A minibinder at the surface of a VapC9 PIN-like domain

The target is the VapC9 PIN-like domain-containing protein of a Thermoplasmatota archaeon, possibly just one domain of it: MASHRIWGNSNIIPVFLDTNAIFTIFEYSLNLESELTRLLGSFNIKIPVAVSQEIEIIRKRGKGKQKKLAKPALQFIKRYPIWDHPDYKNADDALLHEAGKVNAVVFTNDIDLRNRLKEKRIPRIFLRGKHQLVLEK

The starting design is a minibinder of 63 residues: QPPLTDDQLYMIYILYDFIRDQKKAGNKEEYAFFLDKLKKFLKSDNERIRRIAKGVLELLEAD

Computed backbone of the complex, before any changes:
Amino acid sequence: MASHRIWGNSNIIPVFLDTNAIFTIFEYSLNLESELTRLLGSFNIKIPVAVSQEIEIIRKRGKGKQKKLAKPALQFIKRYPIWDHPDYKNADDALLHEAGKVNAVVFTNDIDLRNRLKEKRIPRIFLRGKHQLVLEK
Amino acid sequence: QPPLTDDQLYMIYILYDFIRDQKKAGNKEEYAFFLDKLKKFLKSDNERIRRIAKGVLELLEAD
């Protein structure tokens, strides 16, 4: 009943993945779609173009763990459609504006982005511990 | 037994390809890093995922 009002009459919930969320999927070998089914029921994952561009930059010029994960992450996100949008200053701004525009849920583990999403009342998903996704509305 | 999720199978085969490439290139740090991620699937709640991960690891050792 409350979920219906947040996401209108549709039972299919758009989910945007942030860059750090995609890396987390590989870091902890998450059961992503099973966890999203548990939290949301019906959903479709979209990759904002700004996020795919950010991963490409990390692949080319990054270092450490994120650079190692960037190539497999780019391959993994080919499974999901790209969400096209206008240019923004950065991927975080794209996620905030686009999710608010289409009532999407944002999967991110970045505390700052989570707080910005909360302030704008945009639902967010994050990893608790190493295995469990949590939904905050 | 829960159904096999396509995303976990896709991750296993992505990891297999990258581990194999790092082994052939002699990139020991990268090989170990990705192998650790693949081995996490040995503890999957899904029996078929556990079997596939074990089979993929055996293929990597045979190379």

The site on the target is mostly helical. Ile25, Phe26, Pro72 and Phe76 form a nonpolar patch, bordered by the Ser29 to Asn31 loop, the acidic Glu27 and Glu33, and the basic Lys65, Lys68, Lys71 and Arg79. The binder's first helix lays Met11, Ile14, Leu15 and Phe18 across the patch, while its second meets the target around Lys68 and Ser29. All structures and effects on binding described here come from a predictive model, and none has been measured in a laboratory. Each mutant is an edited copy of the incumbent, the best binder design so far, and is compared with it. Edits carry forward only when a mutant becomes the incumbent.

The Gln8→Glu/Phe34→Leu mutant is expected to be a weaker binder. In the first helix, Glu8 stays against the target's Asn31 and adds a hydrogen bond to it. In the second, Leu34 only grazes the target's Lys68 and Pro72, where the phenyl ring rested. The change at position 34 may cost more than the new bond repays, though this pair alone cannot show it.

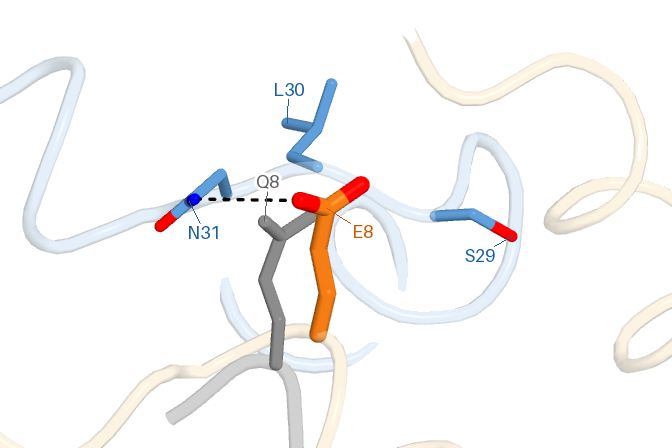
Gln8→Glu beside target Ser29, Leu30 and Asn31, with the old side chain in gray, the new one in orange and the target's residues in blue. In every panel, a dashed line is a polar contact in that particular model; the text counts only contacts that most of the models share.

With Gln8→His/Phe41→Met, predicted binding is far weaker. Gln8 and Phe41 both lean on the target's loop in the incumbent, at Asn31 and Ser29 respectively. The mutant cannot be placed reliably, so there are no new contacts to explain the loss.

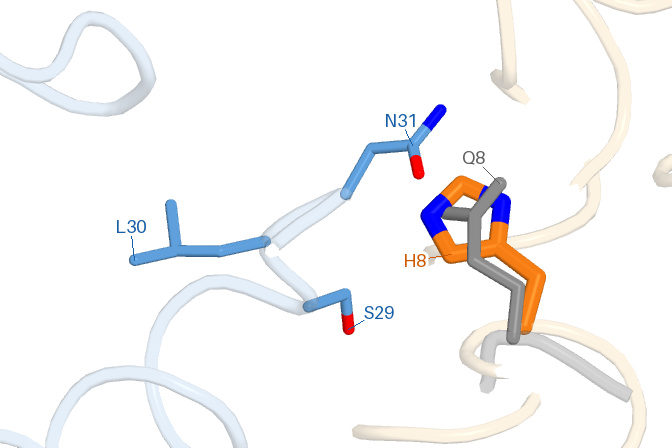
Gln8→His beside target Ser29, Leu30 and Asn31.

Ile14→Leu/Phe34→Ala is expected to give a weaker binder. Ile14 spans the target's Phe26, Pro72, Gln75 and Phe76, whereas leucine keeps only Gln75 and Phe76. Ala34 falls short of the target's Lys68 and Pro72. Altered branching and a shortened side chain both thin the nonpolar contact, and either could be responsible.

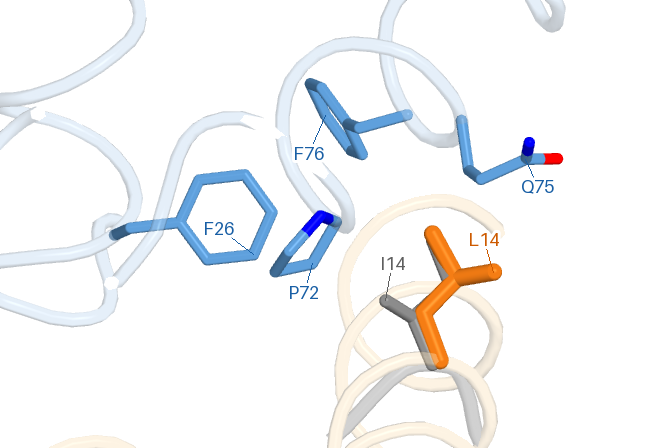
Ile14→Leu among target Phe26, Pro72, Gln75 and Phe76.

Asp6→Pro/Met11→Leu leaves predicted binding about the same. Binder position 6 hardly reaches the target's Arg79 with either residue. Leu11 gives up methionine's contacts with target Ile25 and Ser29 but retains Phe26 and Phe76, which suggests that covering these rings is the position's main job.

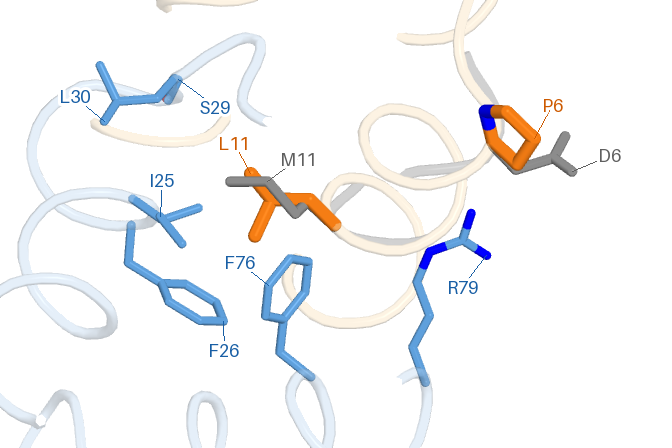
Met11→Leu and Asp6→Pro with target Ile25, Phe26, Ser29, Phe76 and Arg79.

For Leu15→Ala/Glu29→Asp, the expectation is a far weaker binder. In the incumbent, Leu15 lies on the target's Phe26 and Glu29 forms a salt bridge with its Lys68. Both edits shorten a side chain and might put those partners out of reach, but the mutant's placement is too uncertain to tell.

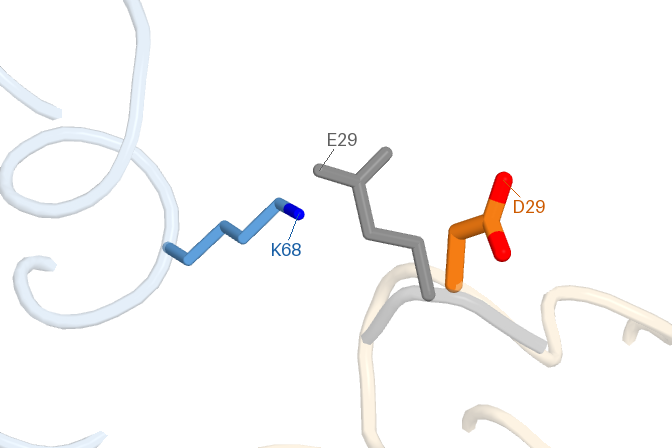
Glu29→Asp near target Lys68.

The Lys37→Leu mutant is expected to be a stronger binder and becomes the incumbent. This second-helix position loses its salt bridge to the target's Glu27, yet still lies against that residue and keeps a backbone hydrogen bond to target Ser29. Exposed salt bridges often gain little over solvation by water, and leucine probably suits the edge of the nonpolar patch better than a charge does.

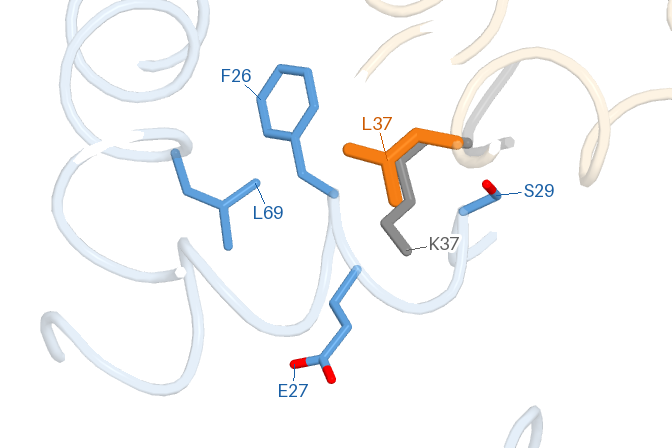
Lys37→Leu with target Phe26, Glu27, Ser29 and Leu69.

Leu4→Gly/Asp7→Gln yields a stronger predicted binder, and both edits join Leu37 in the incumbent. Asp7 held a negative charge close to the target's Glu33. Gln7 removes that repulsion, keeps the hydrogen bonds to the target backbone at Leu32 and Glu33, and extends them to Leu30. In the binder's opening loop, Gly4 gives up a backbone hydrogen bond to target Arg79, while Pro3 settles against target Ser34 and Thr37. The neutral amide and the more flexible loop may both contribute.

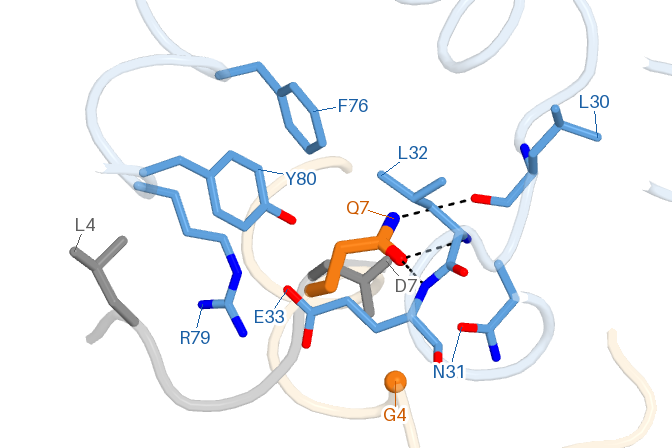
Asp7→Gln and Leu4→Gly with target Leu30, Leu32, Glu33, Phe76 and Arg79.

Asp6→Phe/Phe18→Asp is expected to bind about as well as the incumbent. Position 6 remains at the margin. Asp18 trades the ring's contacts with target Lys71, Pro72 and Gln75 for a salt bridge to Lys71, which the binder's Asp21 now also engages. Charge pairing may make up for lost packing at this basic rim.

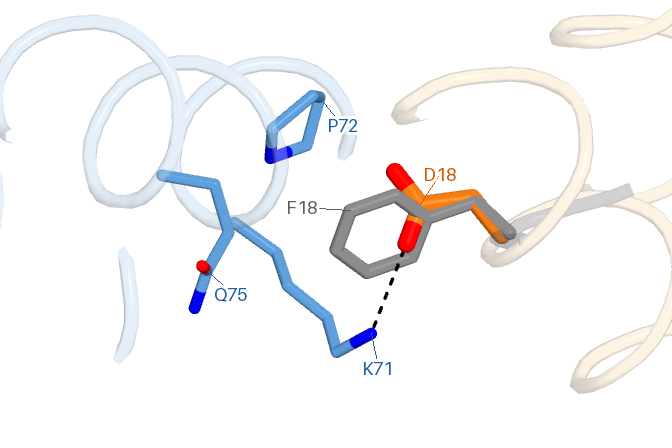
Phe18→Asp beside target Lys71, Pro72 and Gln75.

A far weaker binder is predicted for Gln8→His/Phe34→Gln. His8 still hydrogen-bonds to the backbone of the target's loop. Gln34 bonds to the backbone of target Lys68 but loses the ring's packing there and at Pro72, and the binder's Pro3, Tyr10 and Met11 also shed contacts. A polar residue may be a poor fit at position 34, although histidine, present in an earlier large loss, is also suspect.

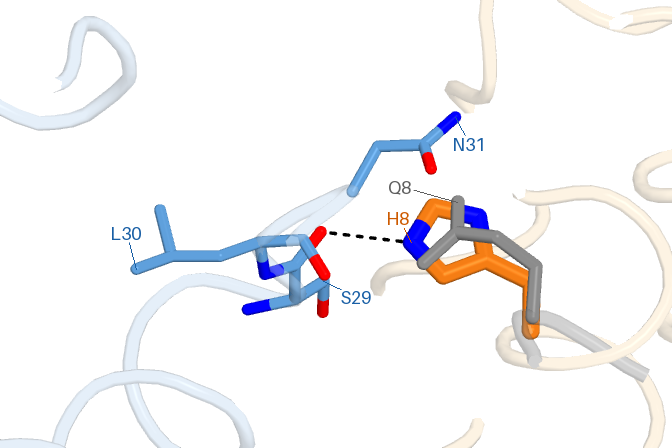
Gln8→His with target Ser29, Leu30 and Asn31.

Glu29→Met/Lys40→Asn makes little difference to predicted binding. Met29 has no lasting hold on the target, but the binder's Glu30 takes over the salt bridge to target Lys68, which may cushion the edit. Asn40 exchanges a hydrogen bond to the backbone of target Glu27 for contact with nearby Ser29.

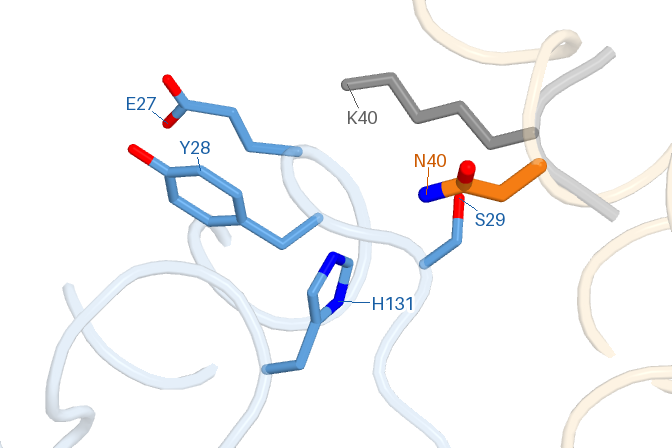
Lys40→Asn near target Glu27, Tyr28 and Ser29.

The Pro3→Gln/Gln7→Trp mutant is expected to be a much weaker binder. Trp7 reaches the target's Ile45 and hydrogen-bonds to its Tyr80, but forfeits the bonds to the backbone of Leu30, Leu32 and Glu33. Gln3 loses proline's seat on target Ser34 and Thr37. The added bulk apparently cannot make up for these combined losses.

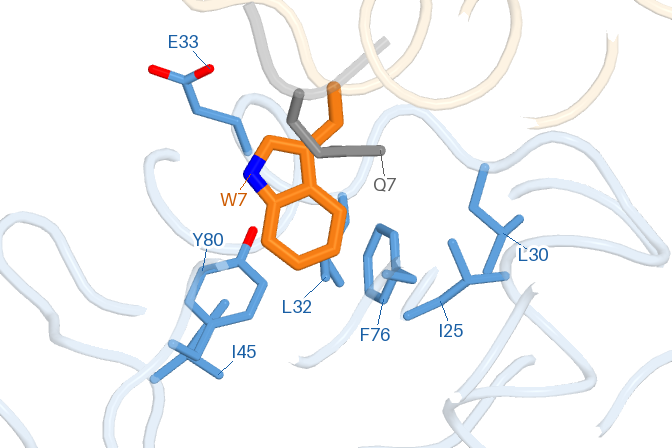
Gln7→Trp among target Leu32, Glu33, Ile45, Phe76 and Tyr80.

Gln7→Ser alone weakens predicted binding. Serine still hydrogen-bonds to the target's Glu33 and touches its Phe76, but no longer bonds to Leu30 or Leu32, and the binder's Pro3 slips off target Ser34 and Thr37. This isolated edit shows that position 7 matters, plausibly because glutamine has the length to reach the target backbone while leaving the binder's loop in place.

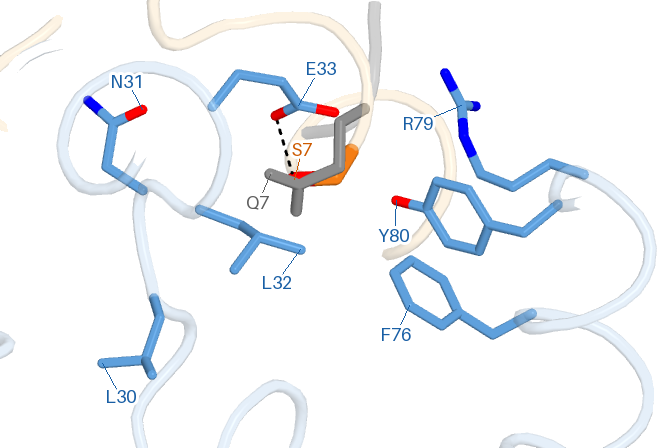
Gln7→Ser with target Leu30, Leu32, Glu33 and Phe76.

With Asp6→Ala/Tyr10→Phe, expected binding is essentially unchanged. Ala6 is as peripheral as the aspartate. In the first helix, Phe10 keeps tyrosine's contacts with target Gln75, Phe76 and Arg79 but lacks the hydroxyl that bonded to the Gln75 backbone, so that bond appears dispensable.

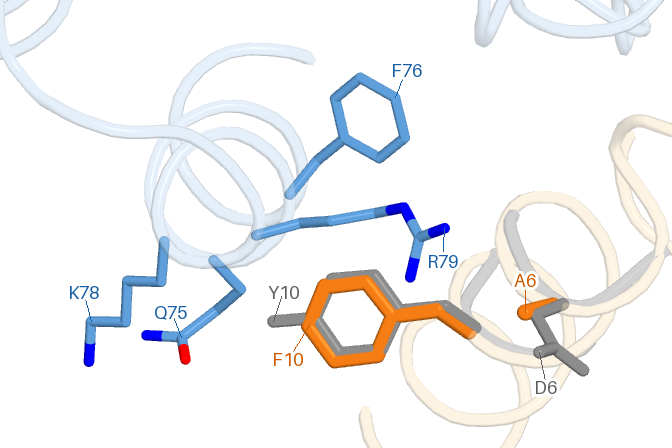
Tyr10→Phe and Asp6→Ala beside target Gln75, Phe76, Lys78 and Arg79.

Tyr10→Ile/Glu30→Ala is predicted to be roughly level with the incumbent. Of tyrosine's partners on the target, Ile10 retains only Arg79, and Ala30 merely brushes the target's Lys68, against which glutamate lay. Neither the ring nor this acid seems essential.

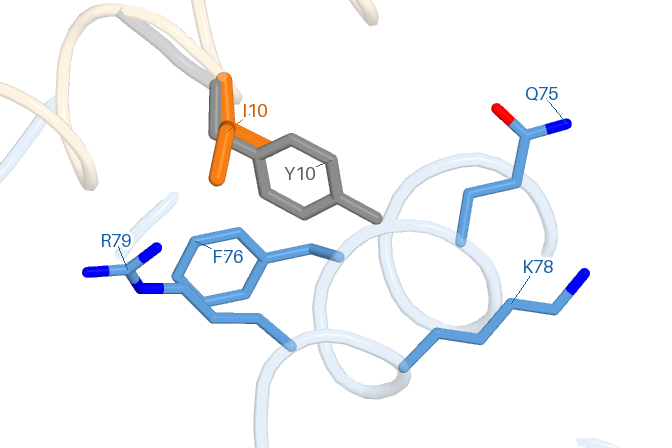
Tyr10→Ile beside target Gln75, Phe76, Lys78 and Arg79.

Gly4→Leu/Gln7→Asn is expected to make a far weaker binder. Asn7 bonds to the same target backbone positions as glutamine, so the list of partners does not explain the drop. Leu4 finds no stable contact, and the binder's Pro3 leaves target Ser34 and Thr37. The shorter amide may pull the helix out of position, or leucine may deny the loop a shape that glycine allows.

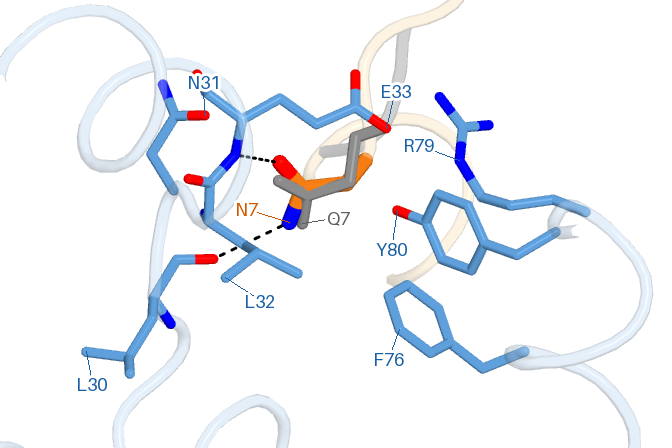
Gln7→Asn with target Leu30, Asn31, Leu32, Glu33 and Phe76.

Gln8→Glu by itself has no clear effect on predicted binding. Glu8 stays against the target's Asn31 and hydrogen-bonds to it in place of the Leu30 backbone. This points to Phe34→Leu as the costly edit in the first mutant, although the incumbent has changed since then.

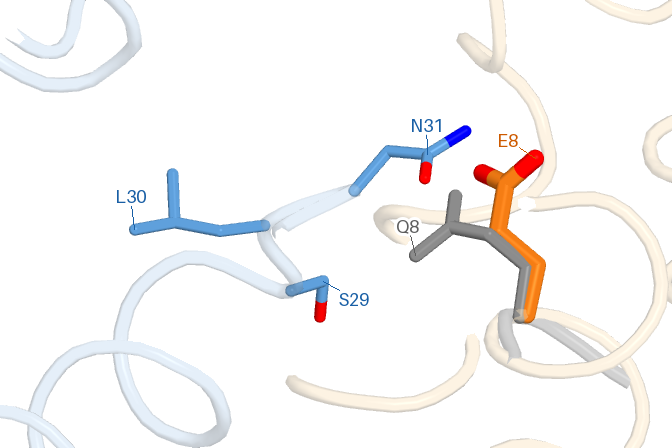
Gln8→Glu with target Ser29, Leu30 and Asn31.

For Met11→Phe/Phe34→Asp, a much weaker binder is expected. Phe11 meets the same target residues as methionine, though the binder's Pro3, Gln7 and Gln8 lose contacts. Asp34 disengages from the target, even with Lys68 nearby. A short, charged side chain probably suits position 34 poorly, but crowding by the rigid ring at 11 cannot be excluded.

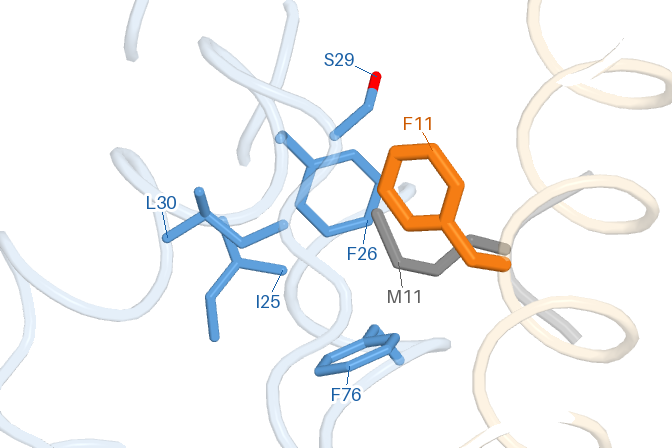
Met11→Phe among target Ile25, Phe26, Ser29 and Phe76.

The Phe18→Leu/Phe34→Met mutant is expected to be a stronger binder and takes over as the incumbent. Leu18 holds the target's Lys71 and Pro72 while releasing Gln75, and Met34 only skims its Lys68, Lys71 and Pro72. These lighter contacts do not explain the gain. Since Leu34 also touched lightly, in a weaker predicted binder, the difference may lie in how flexible methionine and the smaller residue at 18 fit together within the binder. Neither edit is tested alone.

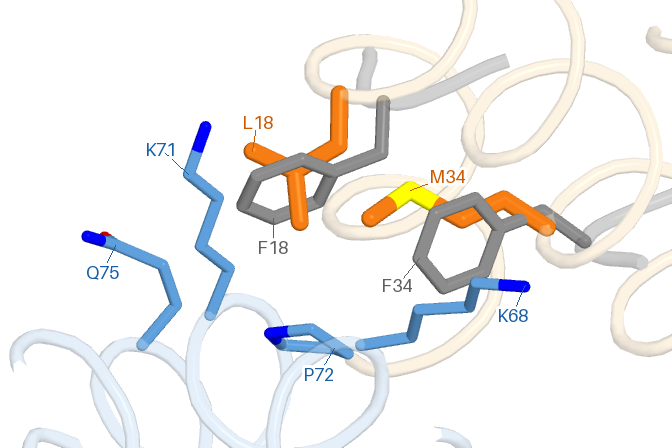
Phe18→Leu and Phe34→Met beside target Lys68, Lys71, Pro72 and Gln75.

Gln7→Trp/Phe33→Tyr gives a far weaker predicted binder. Tyr33 preserves the second helix's contacts with target Lys65, Lys68 and Leu69. Trp7 again reaches target Ile45 and Tyr80 at the expense of glutamine's hydrogen bonds, and here it leaves Phe76 too. Tryptophan is the likelier cause, since both mutants that carry it fare badly.

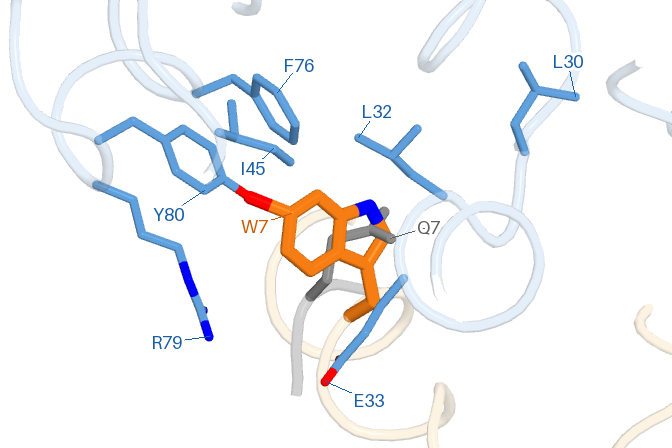
Gln7→Trp with target Leu32, Glu33, Ile45, Phe76 and Tyr80.

The best design overall carries Leu4→Gly/Asp7→Gln/Phe18→Leu/Phe34→Met/Lys37→Leu. Its interface is modelled with confidence, and it is expected to be a far stronger binder than the starting design.

Its sequence is: QPPGTDQQLYMIYILYDLIRDQKKAGNKEEYAFMLDLLKKFLKSDNERIRRIAKGVLELLEAD

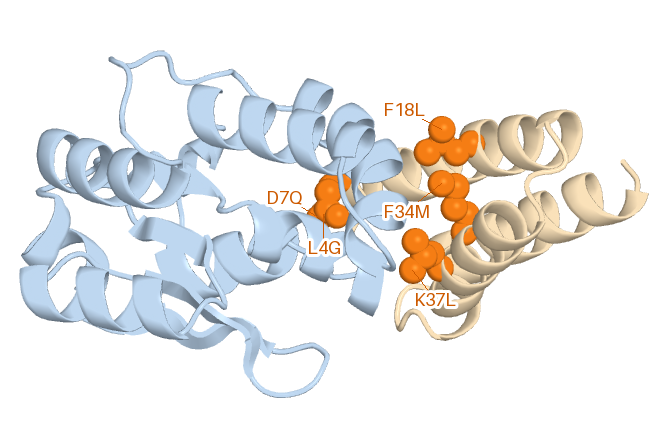
The final complex, with the target in pale blue, the binder in pale orange and the side chains that differ from the start as orange spheres.

The predictions favor a binder that covers the target's Phe26, Pro72 and Phe76 with aliphatic side chains. Met11, Ile14, Leu15 and Leu18 do this from the first helix, and Leu37, preferred to lysine, joins them on target Phe26 in the final model. Beside this patch they favor the long, neutral amide of Gln7, bonded to the target backbone at Leu30, Leu32 and Glu33, together with glycine at binder position 4. Along the basic rim, the binder's Phe33 lies against lysine side chains and its Glu29 pairs with target Lys68. Position 34 does best as methionine, in company with Leu18.

Binder positions 6, 10 and 40 tolerate the replacements tried, as does position 8 with glutamate. The predictions disfavor serine at 7. On the less certain evidence of paired edits, they also disfavor tryptophan or asparagine at 7, histidine at 8, leucine at 14, alanine at 15, and leucine, alanine or a polar residue at 34.